# Mutating a minibinder against an ester cyclase

A tyrosine sits on a helix of our target, an ester cyclase from Actinomycetota, offering a binder both a broad aromatic face and a polar tip. Around it lie hydrophobic side chains, charged residues and loops.

The target sequence: MDTTASPIEVFREWQRCLATNDMEGTATVVDLEGYTEICLGLTEWTTGYESAAANFYRNMVAPWSDMTHSIEDLTESPDGVTVRMHIAATHTGSFLNVPPTGRRIEWDHVAIVKITDGRVVGQWAQPDLWGIYQQLAPAADAAR

The starting design, a helical minibinder of 76 residues: MKISSAAFFFGFGPWVLLADILEKEKEGKSKEEAIKEAKKEFLDVAKKQNVDFTEEDFDAFFTASKIDKWLKFNKR

Computed backbone of the complex, before any changes:
Amino acid sequence: MDTTASPIEVFREWQRCLATNDMEGTATVVDLEGYTEICLGLTEWTTGYESAAANFYRNMVAPWSDMTHSIEDLTESPDGVTVRMHIAATHTGSFLNVPPTGRRIEWDHVAIVKITDGRVVGQWAQPDLWGIYQQLAPAADAAR
Amino acid sequence: MKISSAAFFFGFGPWVLLADILEKEKEGKSKEEAIKEAKKEFLDVAKKQNVDFTEEDFDAFFTASKIDKWLKFNKR
């Protein structure tokens, strides 16, 4: 994406690349080497896009099956976008030491995505970890 | 744009594949072993997220040459 694209245009192209496994396209809209990310409460700061993706997958994708999402809020600023997603998923893997419960749960996830000169350079993300834990906690106790 | 949730979450898979291959090589596995194991994990992600992505699709999409290119691109 050229440097005249707006942050929201860059964000949308990044989302298209994710949905279509377009690695070449991702390289045009993400600073792959400089990318930094944190998922508050789950990961440490991680540099490098592939390393960040692996950490996100292990912590926020692998514990879940049949994930669905919708974008509920998307706000553009000069520095990037802020997105609030609503996610639903089935708890089929270990999450924060809670063994799989089989429950279908829903939560919100907020990300502040930084975009500079036509490229995604990182994000701060916060899933509703307390809300997730509350939906899982009685089954975790029962499973012990 | 209408993007299915399954396709969206599966879209992290190629990047996880690269990180996984690099990590397995660090552990002492050959590139061939690392790719073989990472391929299984990639296909398992597709199944978990209910994405119709077969072993044939993987082999057509992620040729050895393409994986090699991306591994070199992402080394420091």

That tyrosine is target Y57. Each trial mutates the best design so far and is compared with it, and residues belong to the binder unless marked as the target's. Every structure and every effect on binding described here is computed, not measured.

## Trial 1: F9M + F12Y + E23M

Q: In helix 1, F9 rests against target H69, F12 meets target L18, A53 and F56, and E23 forms a salt bridge with target R58. What does replacing all three do?

A: The variant is a poorer predicted binder and cannot be placed reliably. Losing a ring, adding a hydroxyl among hydrophobic neighbors or removing a charge could each be responsible.

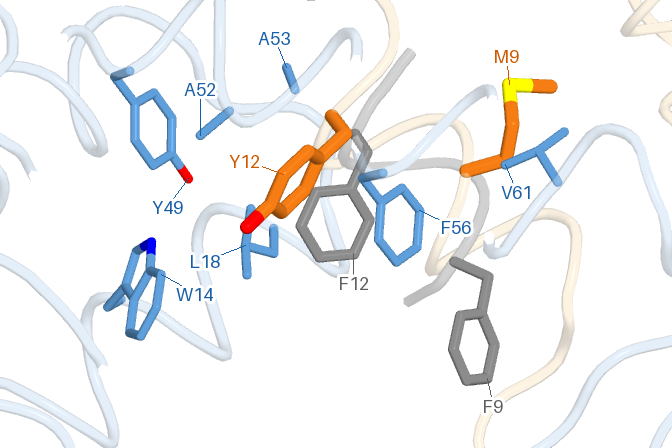
F12Y and F9M near target L18, A53 and F56, with old side chains gray, new ones orange and target residues blue. Only one of the repeated predictions is pictured each time, with dashes for its possible hydrogen bonds; the text goes by what most predictions agree on, which may be fewer bonds.

## Trial 2: R76Q

Q: R76, the binder's last residue, only grazes target E33. How does a neutral glutamine fare?

A: It scores below the starting design, and its position on the target is uncertain. The positive charge may have helped, but so faint a contact explains little.

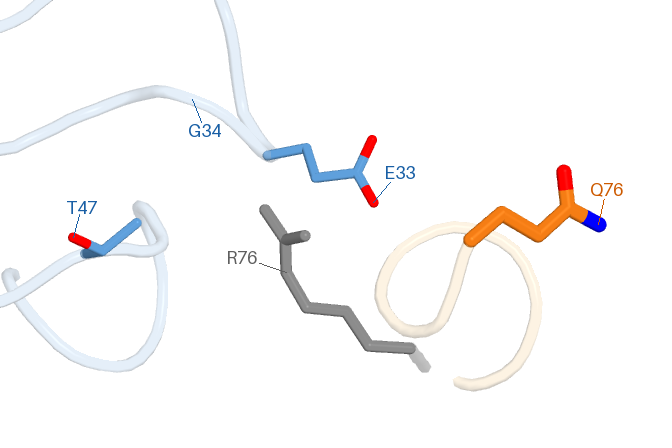
R76Q, overlaid on the earlier pose, near target E33, G34 and T47.

## Trial 3: A7G + L18Q + K66H

Q: L18 in helix 1 leans on target M23, while A7 in that helix and K66 in a loop have no lasting contacts. What happens when they change together?

A: The set is computed to be unfavorable, with no dependable pose. Glycine may loosen the helix, though nothing isolates its effect.

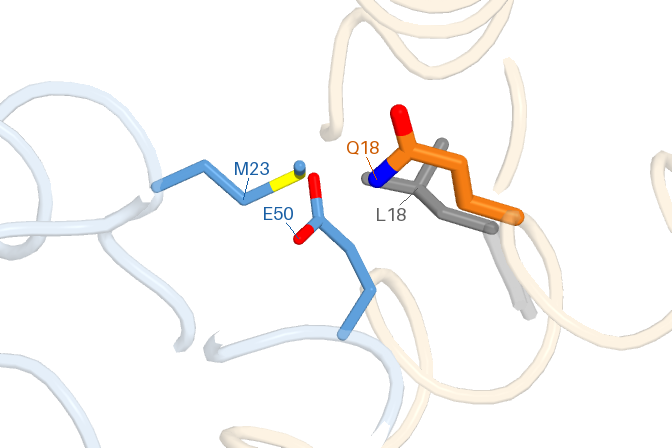
L18Q beside target M23 and E50.

## Trial 4: I3W + F9V + P14L

Q: I3, in the opening loop, brushes target A19. In helix 1, F9 meets target H69, and P14 meets target N21 and M23. Do different hydrophobic shapes suit them?

A: This variant scores below the start, which remains the best design so far. Its placement is too uncertain to show why.

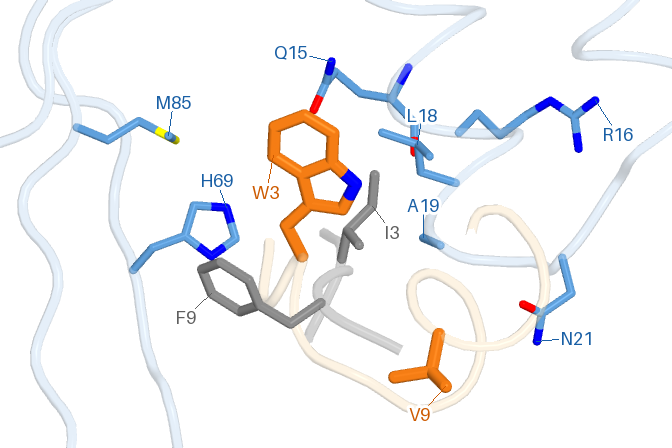
I3W and F9V, overlaid on the earlier pose, near target L18, A19 and H69.

## Trial 5: I3M + A7Q

Q: I3 lies just within reach of target A19, and A7 has no steady partner. What do longer, flexible side chains do here?

A: They give a better predicted binder, and both are kept. The pose shifts: M3 lies against target H69, their backbones hydrogen-bonded, and S5 bonds to the backbone of target M67. F9 leaves target H69 and L18 draws away from target M23. Backbone pairing is a plausible source of the gain, although Q7 could contribute without a steady contact.

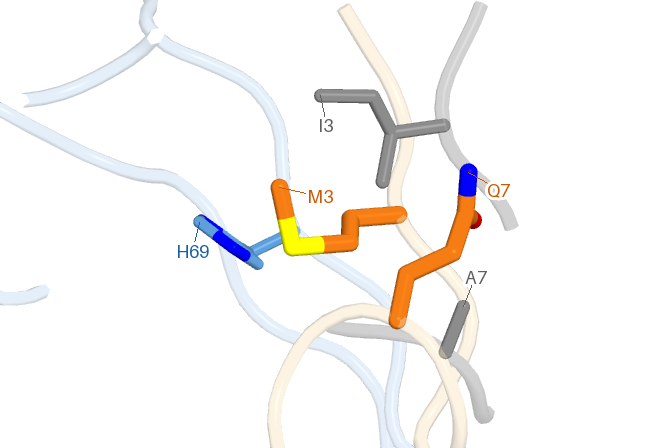
I3M and A7Q with target H69, the earlier binder overlaid on the variant's pose.

## Trial 6: S5A + K48N

Q: S5, early in helix 1, touches target D66 and hydrogen-bonds to the backbone of target M67. K48 in helix 2 bonds to the backbone of target A62. What if both are shortened?

A: The pair is computed to be unfavorable. A5 retains only its contact with target D66, and N48 skims target S65. Losing hydrogen bonds at both positions probably loosens the hold on this loop.

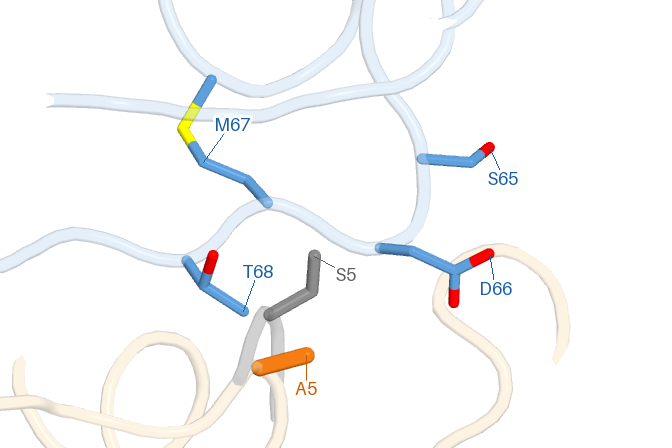
S5A beside target S65, D66, M67 and T68.

## Trial 7: F10L + L18M + L22R

Q: These helix 1 residues make only glancing contacts: F10 with target L18 and N21, L18 with target M23, and L22 with target E50. How do their replacements compare?

A: The variant scores above the best design so far and replaces it. L10 settles against target N21, while M18 and R22 reach target E50. R22 forms a salt bridge there, so charge pairing is a likely contributor, though the three share the credit.

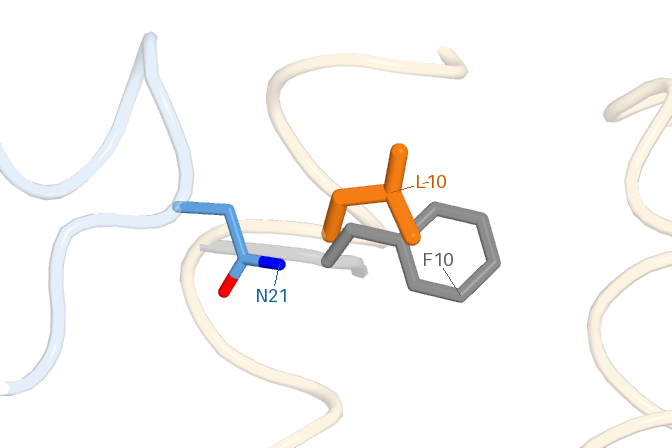
F10L next to target N21.

## Trial 8: V16Y

Q: V16 in helix 1 sits against target A54 and Y57. What does a much larger tyrosine do?

A: The mutation is computed to be favorable and is carried forward. Y16 keeps both neighbors and adds target R58. Elsewhere, F8 gains target F56 and S5 bonds to the backbone of target D66 and M67, while E23 loses its salt bridge. The ring probably covers this target helix more fully than valine can.

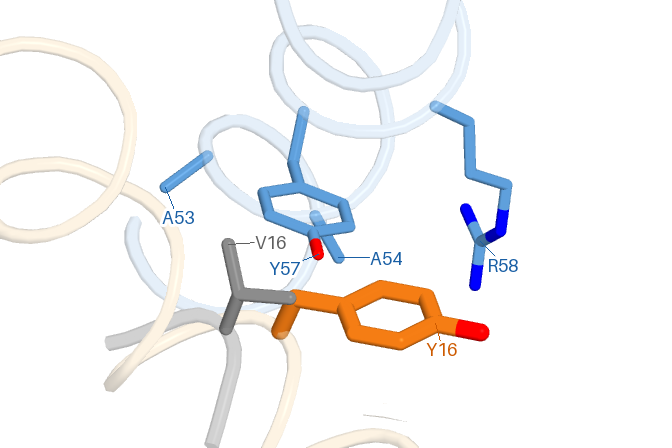
V16Y among target A53, A54, Y57 and R58.

## Trial 9: F12Y + A19Y + N74Y

Q: F12 nestles among target L18, A53, F56, Y57 and V61. The backbone of A19 in helix 1 hydrogen-bonds to target E50, as does loop residue N74. Does tyrosine suit these places?

A: The result is a poorer predicted binder. Y19 and Y74 spread across more surface, but Y12 gives up target A53, Y57 and V61 while gaining target Y49. Its hydroxyl may fit this hydrophobic patch badly, which would agree with trial 1.

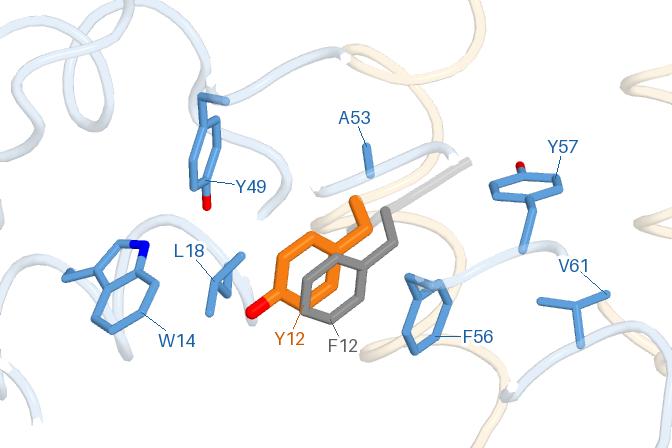
F12Y amid target L18, Y49, A53, F56, Y57 and V61.

## Trial 10: L10K + A19K

Q: L10 touches target N21, and A19 sits close against target E50. What comes of a lysine at each?

A: The variant scores far below the best design so far. Both contacts survive and K19 also reaches target S51 and A54, but Q7, F12 and M18 each lose an interaction. As with tyrosine, extra bulk at position 19 may nudge the helix out of place.

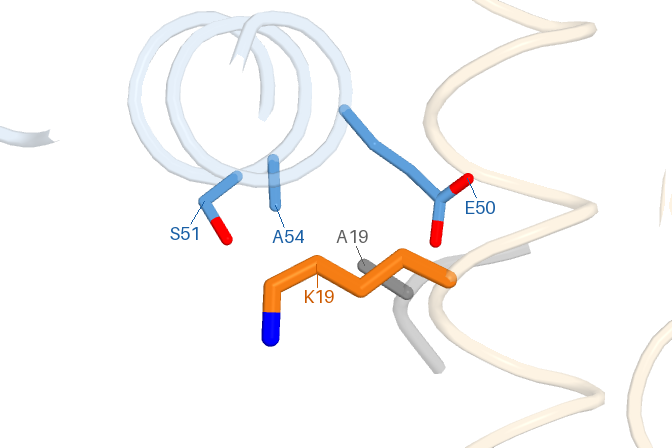
A19K near target E50, S51 and A54.

## Trial 11: Q7T + F8M + R22I

Q: Along helix 1, Q7 now hydrogen-bonds to the backbone of target A19, F8 contacts target F56, M67 and H69, and R22 pairs with target E50. How does this trio of mutations fare?

A: It is computed to be strongly unfavorable. T7 lacks the hydrogen bond, I22 cannot form the salt bridge, and M8 trades target M67 for V61. The lost polar interactions may account for much of the drop.

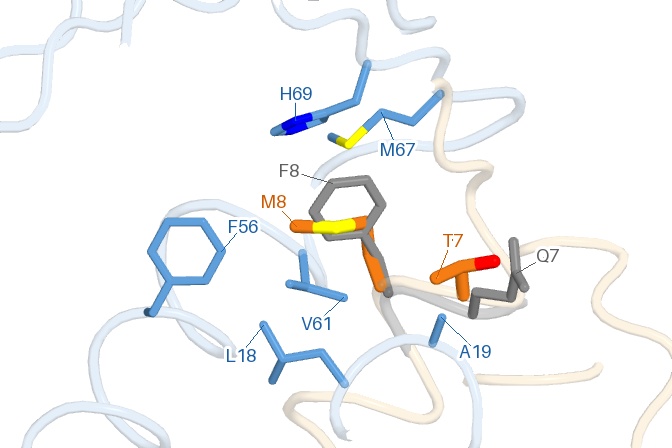
F8M and Q7T with target A19, F56, V61, M67 and H69.

## Trial 12: S5M + G11F + F73W

Q: S5 bonds to the backbone of target D66 and M67, G11 in helix 1 scarcely reaches target L18, and loop residue F73 rests on target L32. What if all three grow?

A: A far poorer predicted binder results. The pose shifts, with F11 meeting target H69 and W73 adding target A27, while M5 has no stable contact. Larger side chains at positions 5 and 11 may prevent the earlier close approach.

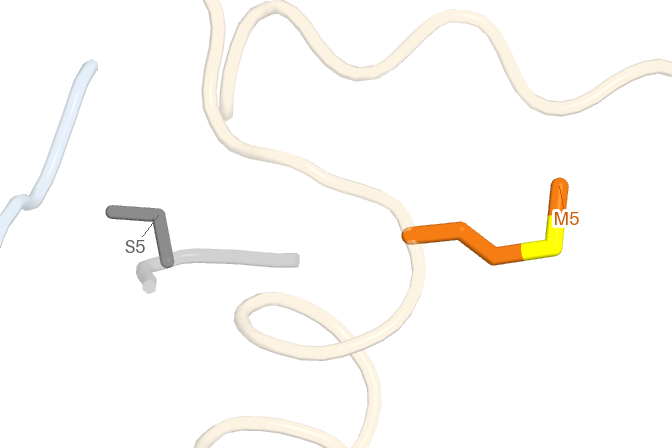
S5M, with the earlier binder overlaid on the variant's pose and no target residue near enough to draw.

## Trial 13: M18Q + F73A

Q: M18 lies against target E50, and F73 against target L32. What follows from making one polar and trimming the other?

A: Predicted binding is about the same, so neither mutation is kept. Q18 hydrogen-bonds to target E50, and W70 picks up target L32 as A73 lets go, so gains may offset losses. S5 also loses hydrogen bonds, suggesting that they are not all indispensable.

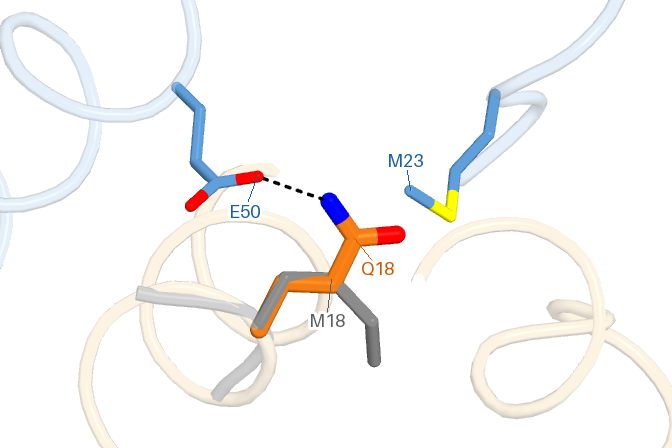
M18Q alongside target M23 and E50.

## Trial 14: I21T + I67V + R76Q

Q: I21 in helix 1, I67 in helix 4 and the terminal R76 have no persistent target contacts. Does changing them matter?

A: The variant is a better predicted binder, and all three mutations stay. Only V67 reaches the target, faintly, at M23. Elsewhere, D20 and E23 gain salt bridges with target R58, while K69 loses its bridge to target E24. The effect looks indirect, and local contacts do not explain it. R76Q alone is unfavorable in trial 2, so either its context matters or its companions outweigh it.

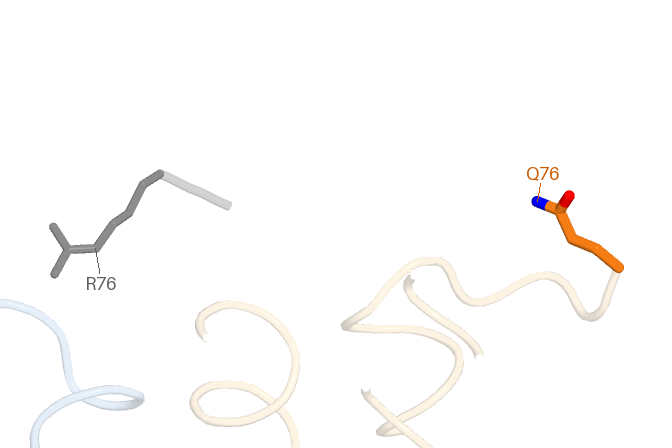
R76Q, with the earlier binder overlaid on the variant's pose and no target residue within drawing range.

## Trial 15: S5A + F8I + P14M

Q: S5 bonds to the backbone of target D66 and M67, F8 sits among target F56, V61, M67 and H69, and P14 touches target M23. How do these aliphatic replacements do?

A: They score below the best design so far. A5 bonds to the target only through its backbone, I8 exchanges target F56 for T68, and M14 stays on target M23. Losing the hydroxyl, the aromatic ring or proline's rigidity could each contribute.

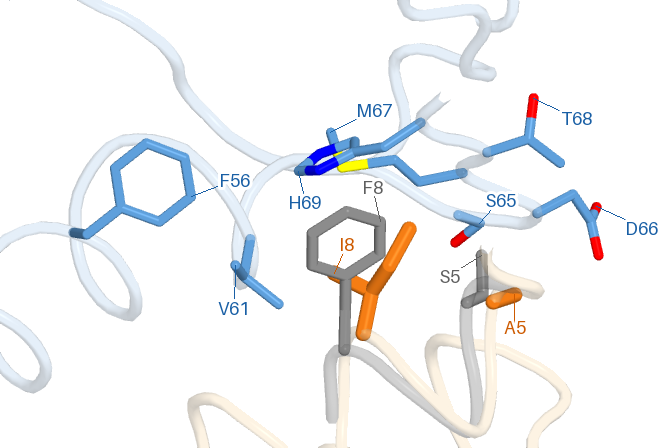
F8I and S5A near target F56, V61, D66, M67, T68 and H69.

## Trial 16: P14M + V45D

Q: P14 contacts target M23, and V45 in helix 2 contacts target A62. What do methionine and aspartate bring?

A: The pair is computed to be unfavorable. D45 hydrogen-bonds to target Y57, but M14 only brushes target N21 and M23. D20 loses its salt bridge with target R58 in both P14M variants, hinting that proline helps position the helix, though P14M is never tested alone.

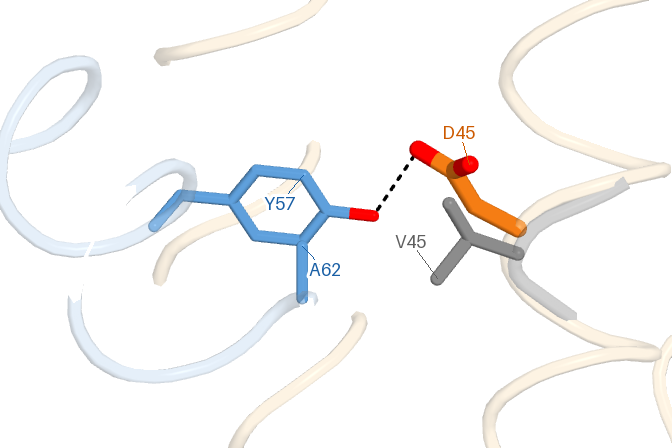
V45D near target Y57 and A62.

## The resulting design

The overall best comes from trial 14 and carries I3M + A7Q + F10L + V16Y + L18M + I21T + L22R + I67V + R76Q. It is a far better predicted binder than the start, with a confidently modelled interface.

Its sequence: MKMSSAQFFLGFGPWYLMADTREKEKEGKSKEEAIKEAKKEFLDVAKKQNVDFTEEDFDAFFTASKVDKWLKFNKQ

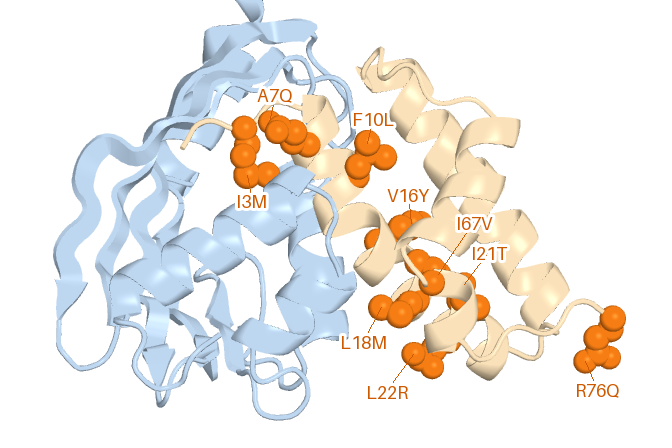
The whole final complex, with the target pale blue, the binder pale orange and side chains that differ from the start as orange spheres.

## What this target wants

The predictions favor an aromatic face on helix 1. F8 and F12 cover the hydrophobic patch around target F56 and V61, and W15, never mutated, lies among target M23, L32 and Y49. Y16, the only improvement isolated by a single mutation, covers target Y57 and R58.

Around that core, they favor complementary charges, with R22 facing target E50 and D20 and E23 facing target R58. They also favor a flexible hydrophobic M3, and side chains that can hydrogen-bond to the target's backbone, as S5, Q7 and Q49 do.

What to avoid is less certain, because the evidence comes from combined mutations. The predictions lean against tyrosine at position 12, bulk at positions 5, 11 and 19, replacing P14, and stripping the ring from position 8 or the charge from position 22.